# Editing a minibinder against a DUF7455 domain-containing protein

The target is a DUF7455 domain-containing protein from Actinomycetota, or possibly one domain of it.

Target sequence: MNATLTEAPNKVTEFDRCDACGAKAQVAVTLSGGGFLTFCRHHARKHREALEAVEARIVESELEEDQADEVASPR

Starting minibinder: MSEEMRREYREIIRELERAERVLMRGRARRAYRILLRLIRRAEEARREHGAYFEDVVNHVKMVAFYAEKEDLDSARIYARIALRDLRRMLAAN

This is the structural model for those sequences.
Amino acid sequence: MNATLTEAPNKVTEFDRCDACGAKAQVAVTLSGGGFLTFCRHHARKHREALEAVEARIVESELEEDQADEVASPR
Amino acid sequence: MSEEMRREYREIIRELERAERVLMRGRARRAYRILLRLIRRAEEARREHGAYFEDVVNHVKMVAFYAEKEDLDSARIYARIALRDLRRMLAAN
């Protein structure tokens, strides 16, 4: 079978910034039309319900943050 | 993108800018009413013109989600993101 999806999922890079606040992005979001958004963990969590309501694809960075208590930097 | 599609993009952007101004004045419910009509307009444009309007629908729905909840801060953030992305799409195509 000639697979049609050969591209890796969109991921944040070290150059991506949070679309909401400009901090380093740690979460990538792909909309169903191919649009690409990036967020820090704070704004990704804050906006998760809206993103899920439009069935966006969400991919988190795994860089240096597999500690369980990194959740929700305040602000 | 055809000239007809570009005109529709500009009209949707104009209405989203209006909703953003209403949000900035703290009128979440009034902004929501604008956004509901805009969702329907975006869905009709998607039906008529196709994929270029898929994310227009997604963006307006995300702003409306927060306007309905009267979460002004989130609605304002998402309106700014939506306008940026729609303007980029229009400029690139």

All structures and outcomes here are computed rather than measured, so real binding may differ.

## The target's glycine stretch

The first step is D55H, on helix 3 of the binder. Asp55 rests against the target's Leu31 and Gly33 and hydrogen-bonds to the backbone of its Gly33 and Gly35. The predicted outcome is a greatly destabilized complex. The variant has no reliable placement on the target. A carboxylate is a good acceptor for backbone NH groups, and the bulkier, mostly neutral histidine probably cannot stand in for it.

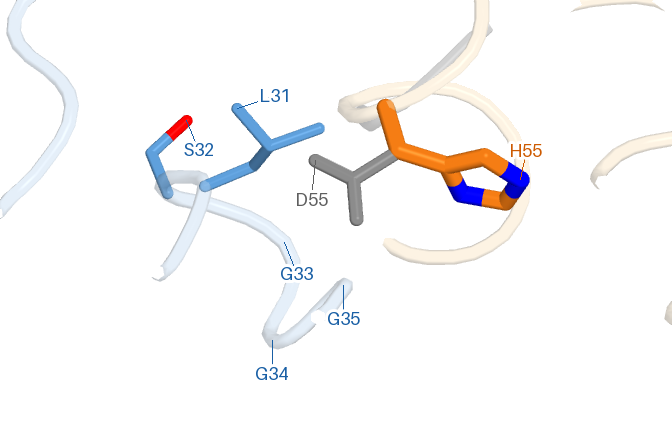
D55H laid onto the earlier design's pose, with the old side chain in gray, the new one in orange and target residues Leu31 to Gly35 in blue. Each close-up shows one of several predicted models, with close polar atoms joined by dashes; the discussion ignores those that don't recur across predictions.

D55E keeps the charge that faces those target glycines and lengthens the side chain by one carbon. Engineered into the running best, still the starting design, it is predicted to loosen binding sharply. How this variant sits on the target is uncertain. Charge alone seems insufficient: the carboxylate probably has to lie at a particular distance from the helix.

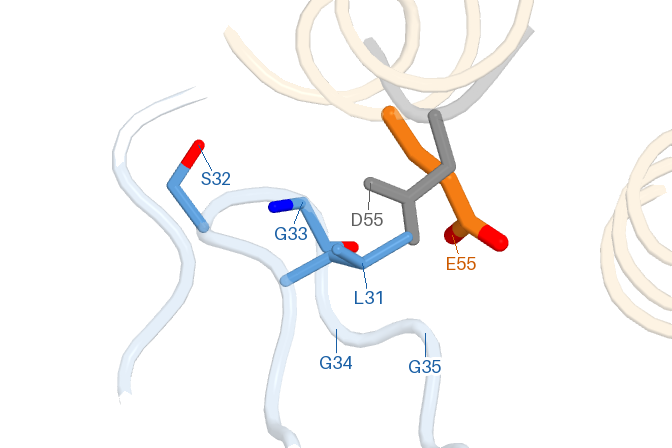
D55E beside target residues Leu31 to Gly35.

## Along binder helix 4

R84Y replaces the binder's Arg84, which forms a salt bridge with the target's Asp19. The prediction suggests far poorer binding, and the starting design stays. No dependable bound arrangement emerges, so the new contacts are unknown. A likely cause is that tyrosine offers no positive charge to pair with the aspartate.

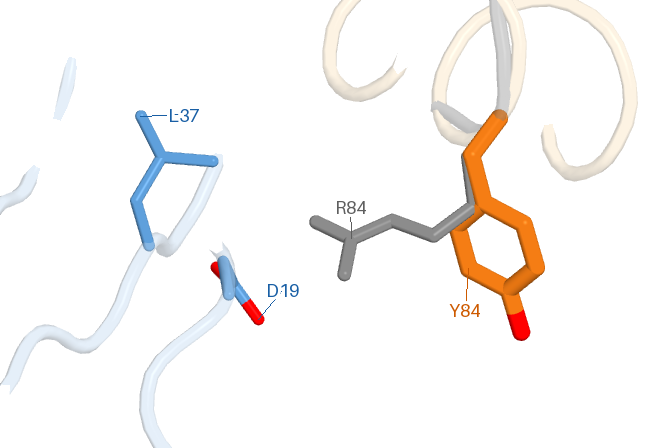
R84Y laid onto the earlier design's pose, with the target's Asp19 and Leu37.

The next step, L86I, changes the binder's Leu86, which has no lasting contact with the target. The edit is predicted to stabilize the complex, and it enters the running best. Ile86 makes no lasting contact either, so the interface contacts do not explain the gain.

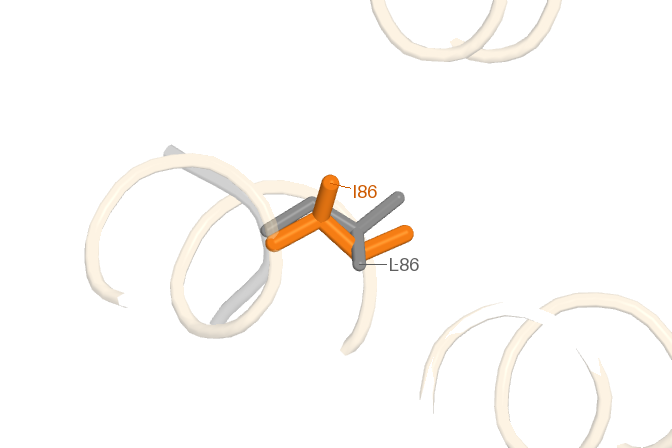
L86I, with no target residue near enough to be drawn.

I77K puts a long, positively charged side chain in place of the binder's Ile77, which lies against the target's Ala20. Built into the running best, it greatly loosens modelled binding and is dropped. Lys77 hydrogen-bonds to the target's His43. Elsewhere, binder Asp73 gains a salt bridge with target Lys46 and binder Ile81 reaches target Ala20, while binder Met62 leaves target Leu31. Lysine's length or charge may fit poorly here, though the contacts give no clear reason for so large a loss.

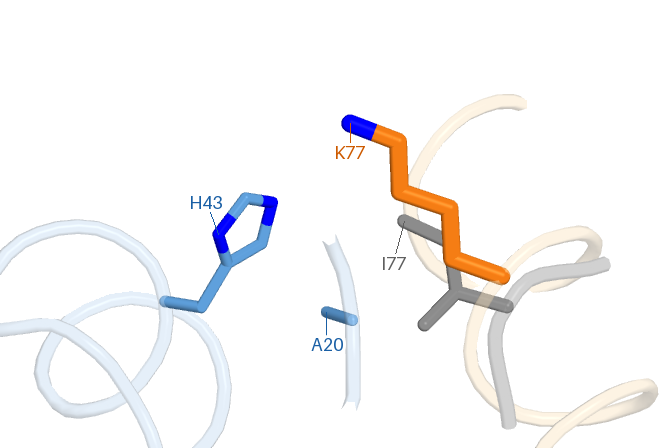
I77K with the target's Ala20 and His43.

I77N swaps the same isoleucine, next to the target's Ala20, for a short, neutral amide. The calculation suggests better binding, and I77N joins L86I in the running best. Asn77 touches the target's His47 and hydrogen-bonds to it. The binder's Asp73 and Ile81 gain the same contacts as with lysine, while its Asn58 and His59 lose touch with the target's Val54 and Leu31, respectively. Because the Asp73 salt bridge appears in both variants, it cannot by itself explain the improvement. The difference more plausibly lies in a compact polar group that suits the target's His47.

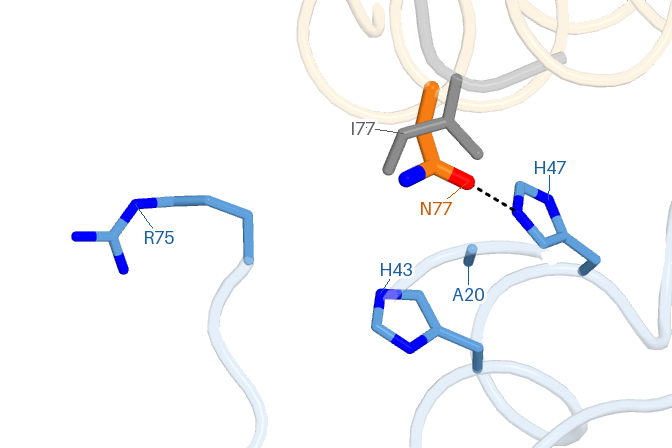
I77N with nearby target residues, including Ala20, His43 and His47.

## Back at the glycine stretch

D55S substitutes a small hydroxyl side chain for the binder's Asp55, which touches the target's Leu31 and bonds to its backbone at Gly33 and Gly35. The computed complex is much less stable, and the edit is set aside. The binder's position is too uncertain to read contacts from. Serine can form hydrogen bonds, but it probably lacks the reach and charge this site calls for.

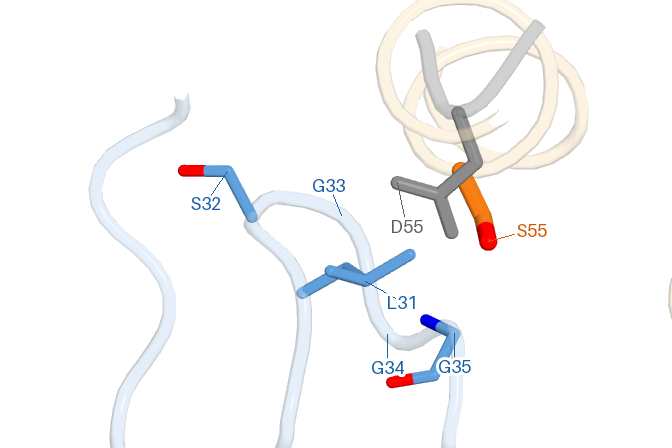
D55S next to the target's Leu31, Ser32 and Gly33 to Gly35.

D55T offers the same target leucine and glycines a hydroxyl plus a methyl group in place of the carboxylate. Introduced into the running best, it is expected to weaken binding severely, so aspartate stays. Again there is no trustworthy bound structure. The added methyl apparently does not compensate for the missing carboxylate.

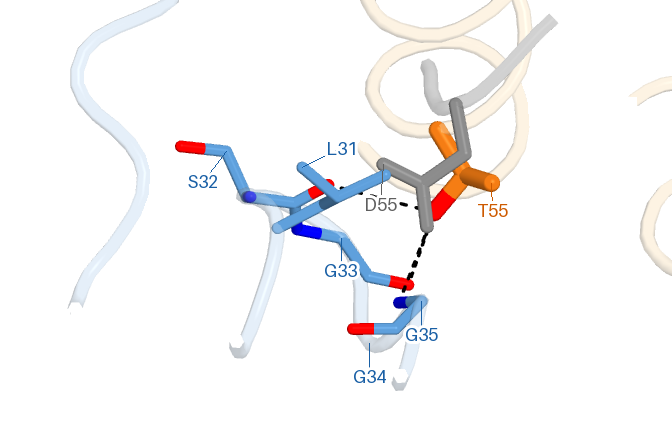
D55T with target residues Leu31 to Gly35.

## Aromatic rings beside the target's helix

Y78F removes the hydroxyl from the binder's Tyr78, which in the running best leans on the target's Leu37 and His47. The prediction points to better binding, and Y78F is carried forward with L86I and I77N. Phe78 keeps the His47 contact and meets the target's Phe39 instead of Leu37.

Contacts along binder helix 3 change too. Its Asp55 adds a hydrogen bond to the backbone of target Gly34, and its Asn58 and His59 regain target Val54 and Leu31. In exchange, binder Met62 loses target Ala50 and Leu51, and binder Lys69 loses a salt bridge with target Glu49. A plain ring may suit the largely nonpolar patch around Phe78, letting the binder settle a little differently.

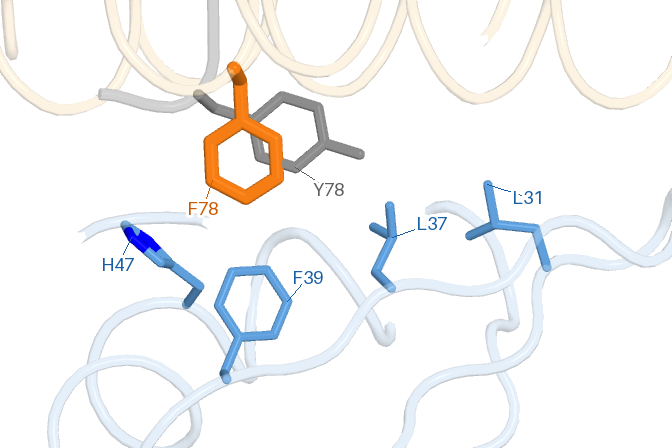
Y78F among the target's Leu31, Leu37, Phe39 and His47.

F65Y makes the opposite chemical change, adding a hydroxyl to the binder's Phe65, which lies over the target's Glu49 and Ala50. The predicted stability of the complex is about unchanged, and the running best keeps phenylalanine. Tyr65 retains both contacts and hydrogen-bonds to Glu49. That bond may be worth little more than the bonds to water it replaces.

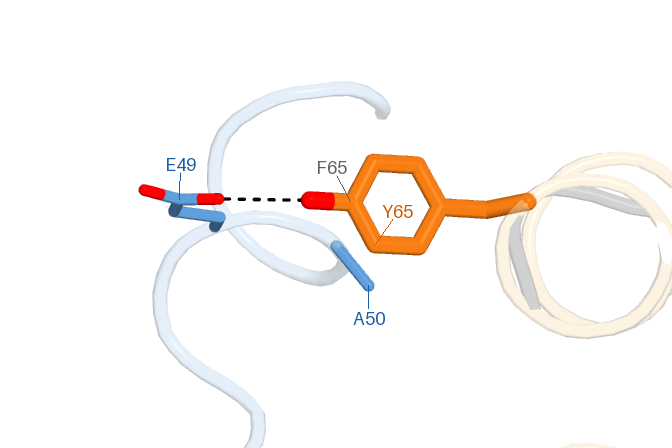
F65Y with the target's Glu49 and Ala50.

## Around the target's Ser32 and Asp19

N58F places an aromatic ring where the binder's Asn58 hydrogen-bonds to the target's Ser32 and touches its Val54. Added to the running best, the edit loosens predicted binding by a wide margin and is not kept. Phe58 contacts the target's Leu31, Leu37, Leu51, Val54 and Ala56, but the Ser32 bond is gone. Binder Asp55 also loses its bond to target Gly34, and binder His59 and Met62 both come away from target Leu31. The ring seems to win its hydrophobic contacts at the expense of the polar bonds and packing around it.

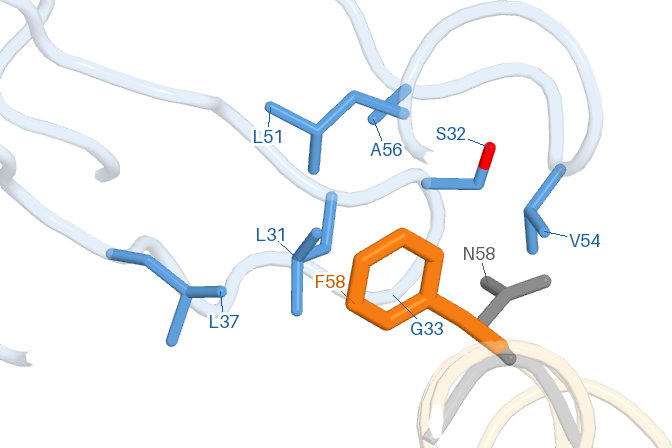
N58F with nearby target residues, including Leu31, Ser32, Leu37, Leu51 and Val54.

R84K keeps the positive charge of the binder's Arg84, the salt-bridge partner of the target's Asp19. The calculation suggests poorer binding, so arginine remains. Lys84 holds no persistent contact with the target. Taken with R84Y, this suggests that the bridge relies on arginine's longer reach and broad guanidinium group as well as its charge.

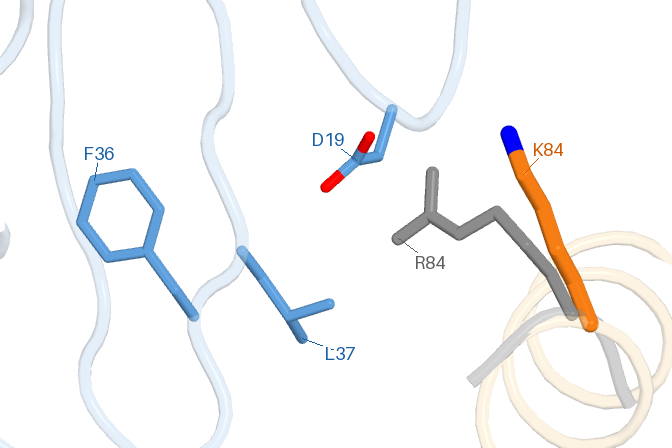
R84K with the target's Asp19, Phe36 and Leu37.

N58Y exchanges the binder's Asn58, with its bond to target Ser32 and its contact with target Val54, for a ring bearing a hydroxyl. The modelled outcome is a strongly destabilized complex, and the edit is discarded. The variant cannot be placed on the target with confidence. Both aromatic replacements fare badly, which suggests that a large ring cannot reproduce the short amide's fit, even when it can hydrogen-bond.

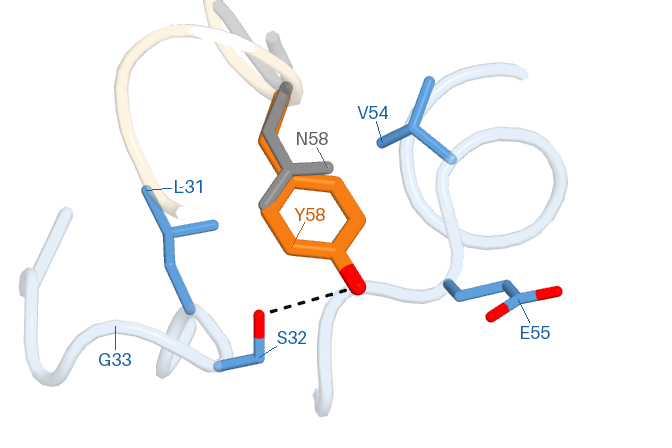
N58Y near the target's Leu31, Ser32, Gly33, Val54 and Glu55.

I81M gives a longer, more flexible side chain to the binder's Ile81, which touches the target's Asp19. Engineered into the running best, it roughly preserves predicted binding, and isoleucine is retained. Met81 still touches Asp19 and also reaches the target's Leu37 and Phe39. The cost of ordering a flexible chain may cancel the benefit of the extra packing.

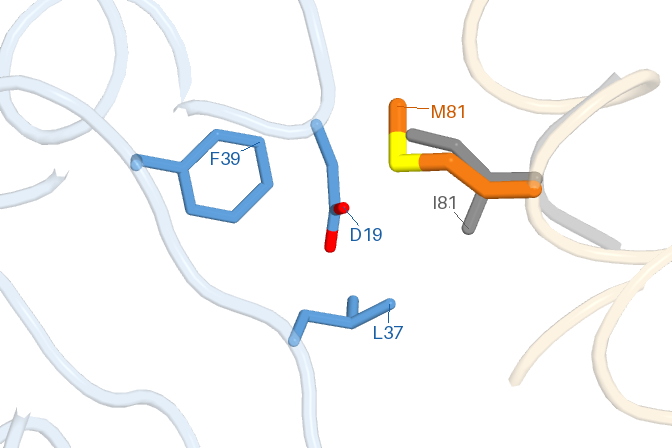
I81M with the target's Asp19, Leu37 and Phe39.

## Along binder helix 3

D55I puts a branched hydrocarbon at the binder's Asp55, which now bonds to the target's backbone at Gly33, Gly34 and Gly35 and rests on its Leu31 and Gly33. The prediction indicates much poorer binding, and the running best is unaltered. Ile55 touches only the target's Gly35, while binder Asn58 gains a hydrogen bond to the backbone of target Ser32. Isoleucine's side chain cannot accept hydrogen bonds, so, as with the other edits here, the likely cost is the loss of a precisely placed carboxylate.

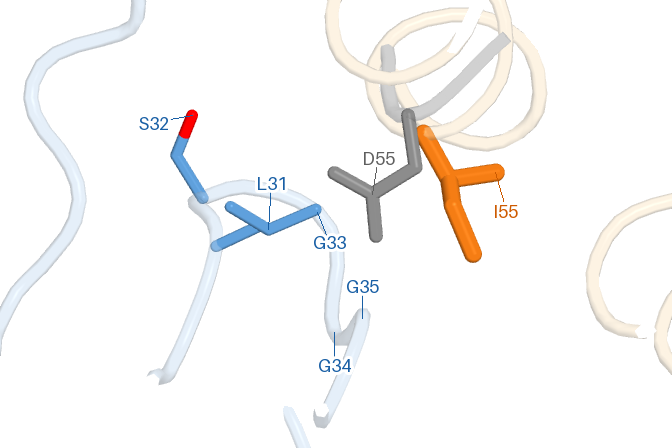
D55I alongside target residues Leu31 to Gly35.

K61L removes the charge of the binder's Lys61, which sits against the target's Val54. The edit leaves the computed complex about as stable as before and is not adopted. Leu61 touches the same valine. This contact probably needs only a stretch of hydrocarbon, which both side chains supply.

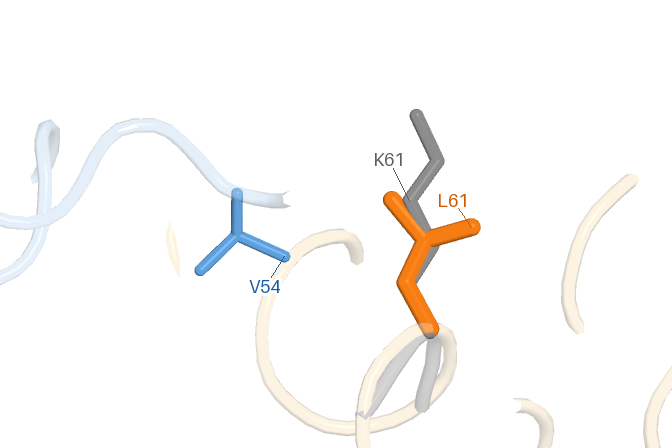
K61L with the target's Val54.

## The whole interface

The overall best design is L86I+I77N+Y78F, which is predicted to bind far better than the starting design and has a confidently modelled interface.

Final sequence: MSEEMRREYREIIRELERAERVLMRGRARRAYRILLRLIRRAEEARREHGAYFEDVVNHVKMVAFYAEKEDLDSARNFARIALRDIRRMLAAN

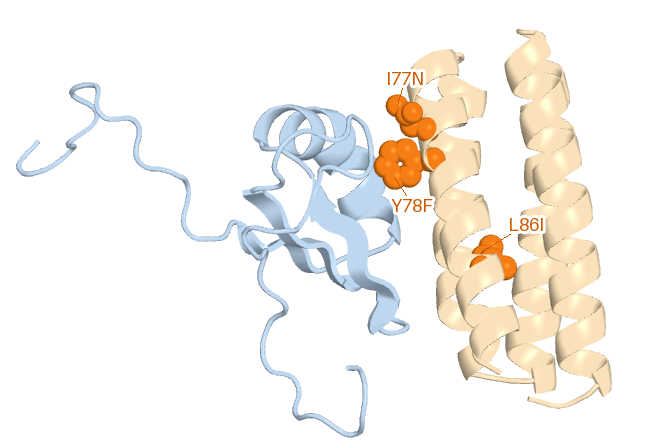
The final complex, with the target in pale blue, the binder in pale orange and the side chains changed by L86I+I77N+Y78F as orange spheres.

The predictions favor a binder that holds this target through closely fitted polar side chains. Binder position 55 needs aspartate against the target's glycine backbone, since histidine, glutamate, serine, threonine and isoleucine all fare far worse. Position 58 favors asparagine facing the target's Ser32, and position 84 favors arginine facing its Asp19. The binder's Glu54, His59, Met62 and Tyr66 also line the interface, but no step tests them.

Around these anchors, the predictions favor phenylalanine over tyrosine at binder position 78, against the target's Phe39 and His47. They also favor asparagine at 77 and isoleucine at 86, although neither is among the final model's steady contacts, so their benefit may be indirect. Binder positions 61, 65 and 81 are more forgiving, each accepting a replacement that maintains its packing.

The edits to avoid, by these predictions, are replacements of the binder's Asp55 or Arg84, aromatic rings at 58 and lysine at 77. Extra contacts alone do not ensure tighter modelled binding, least of all when they displace the hydrogen bonds to the target's Ser32 and neighboring glycines.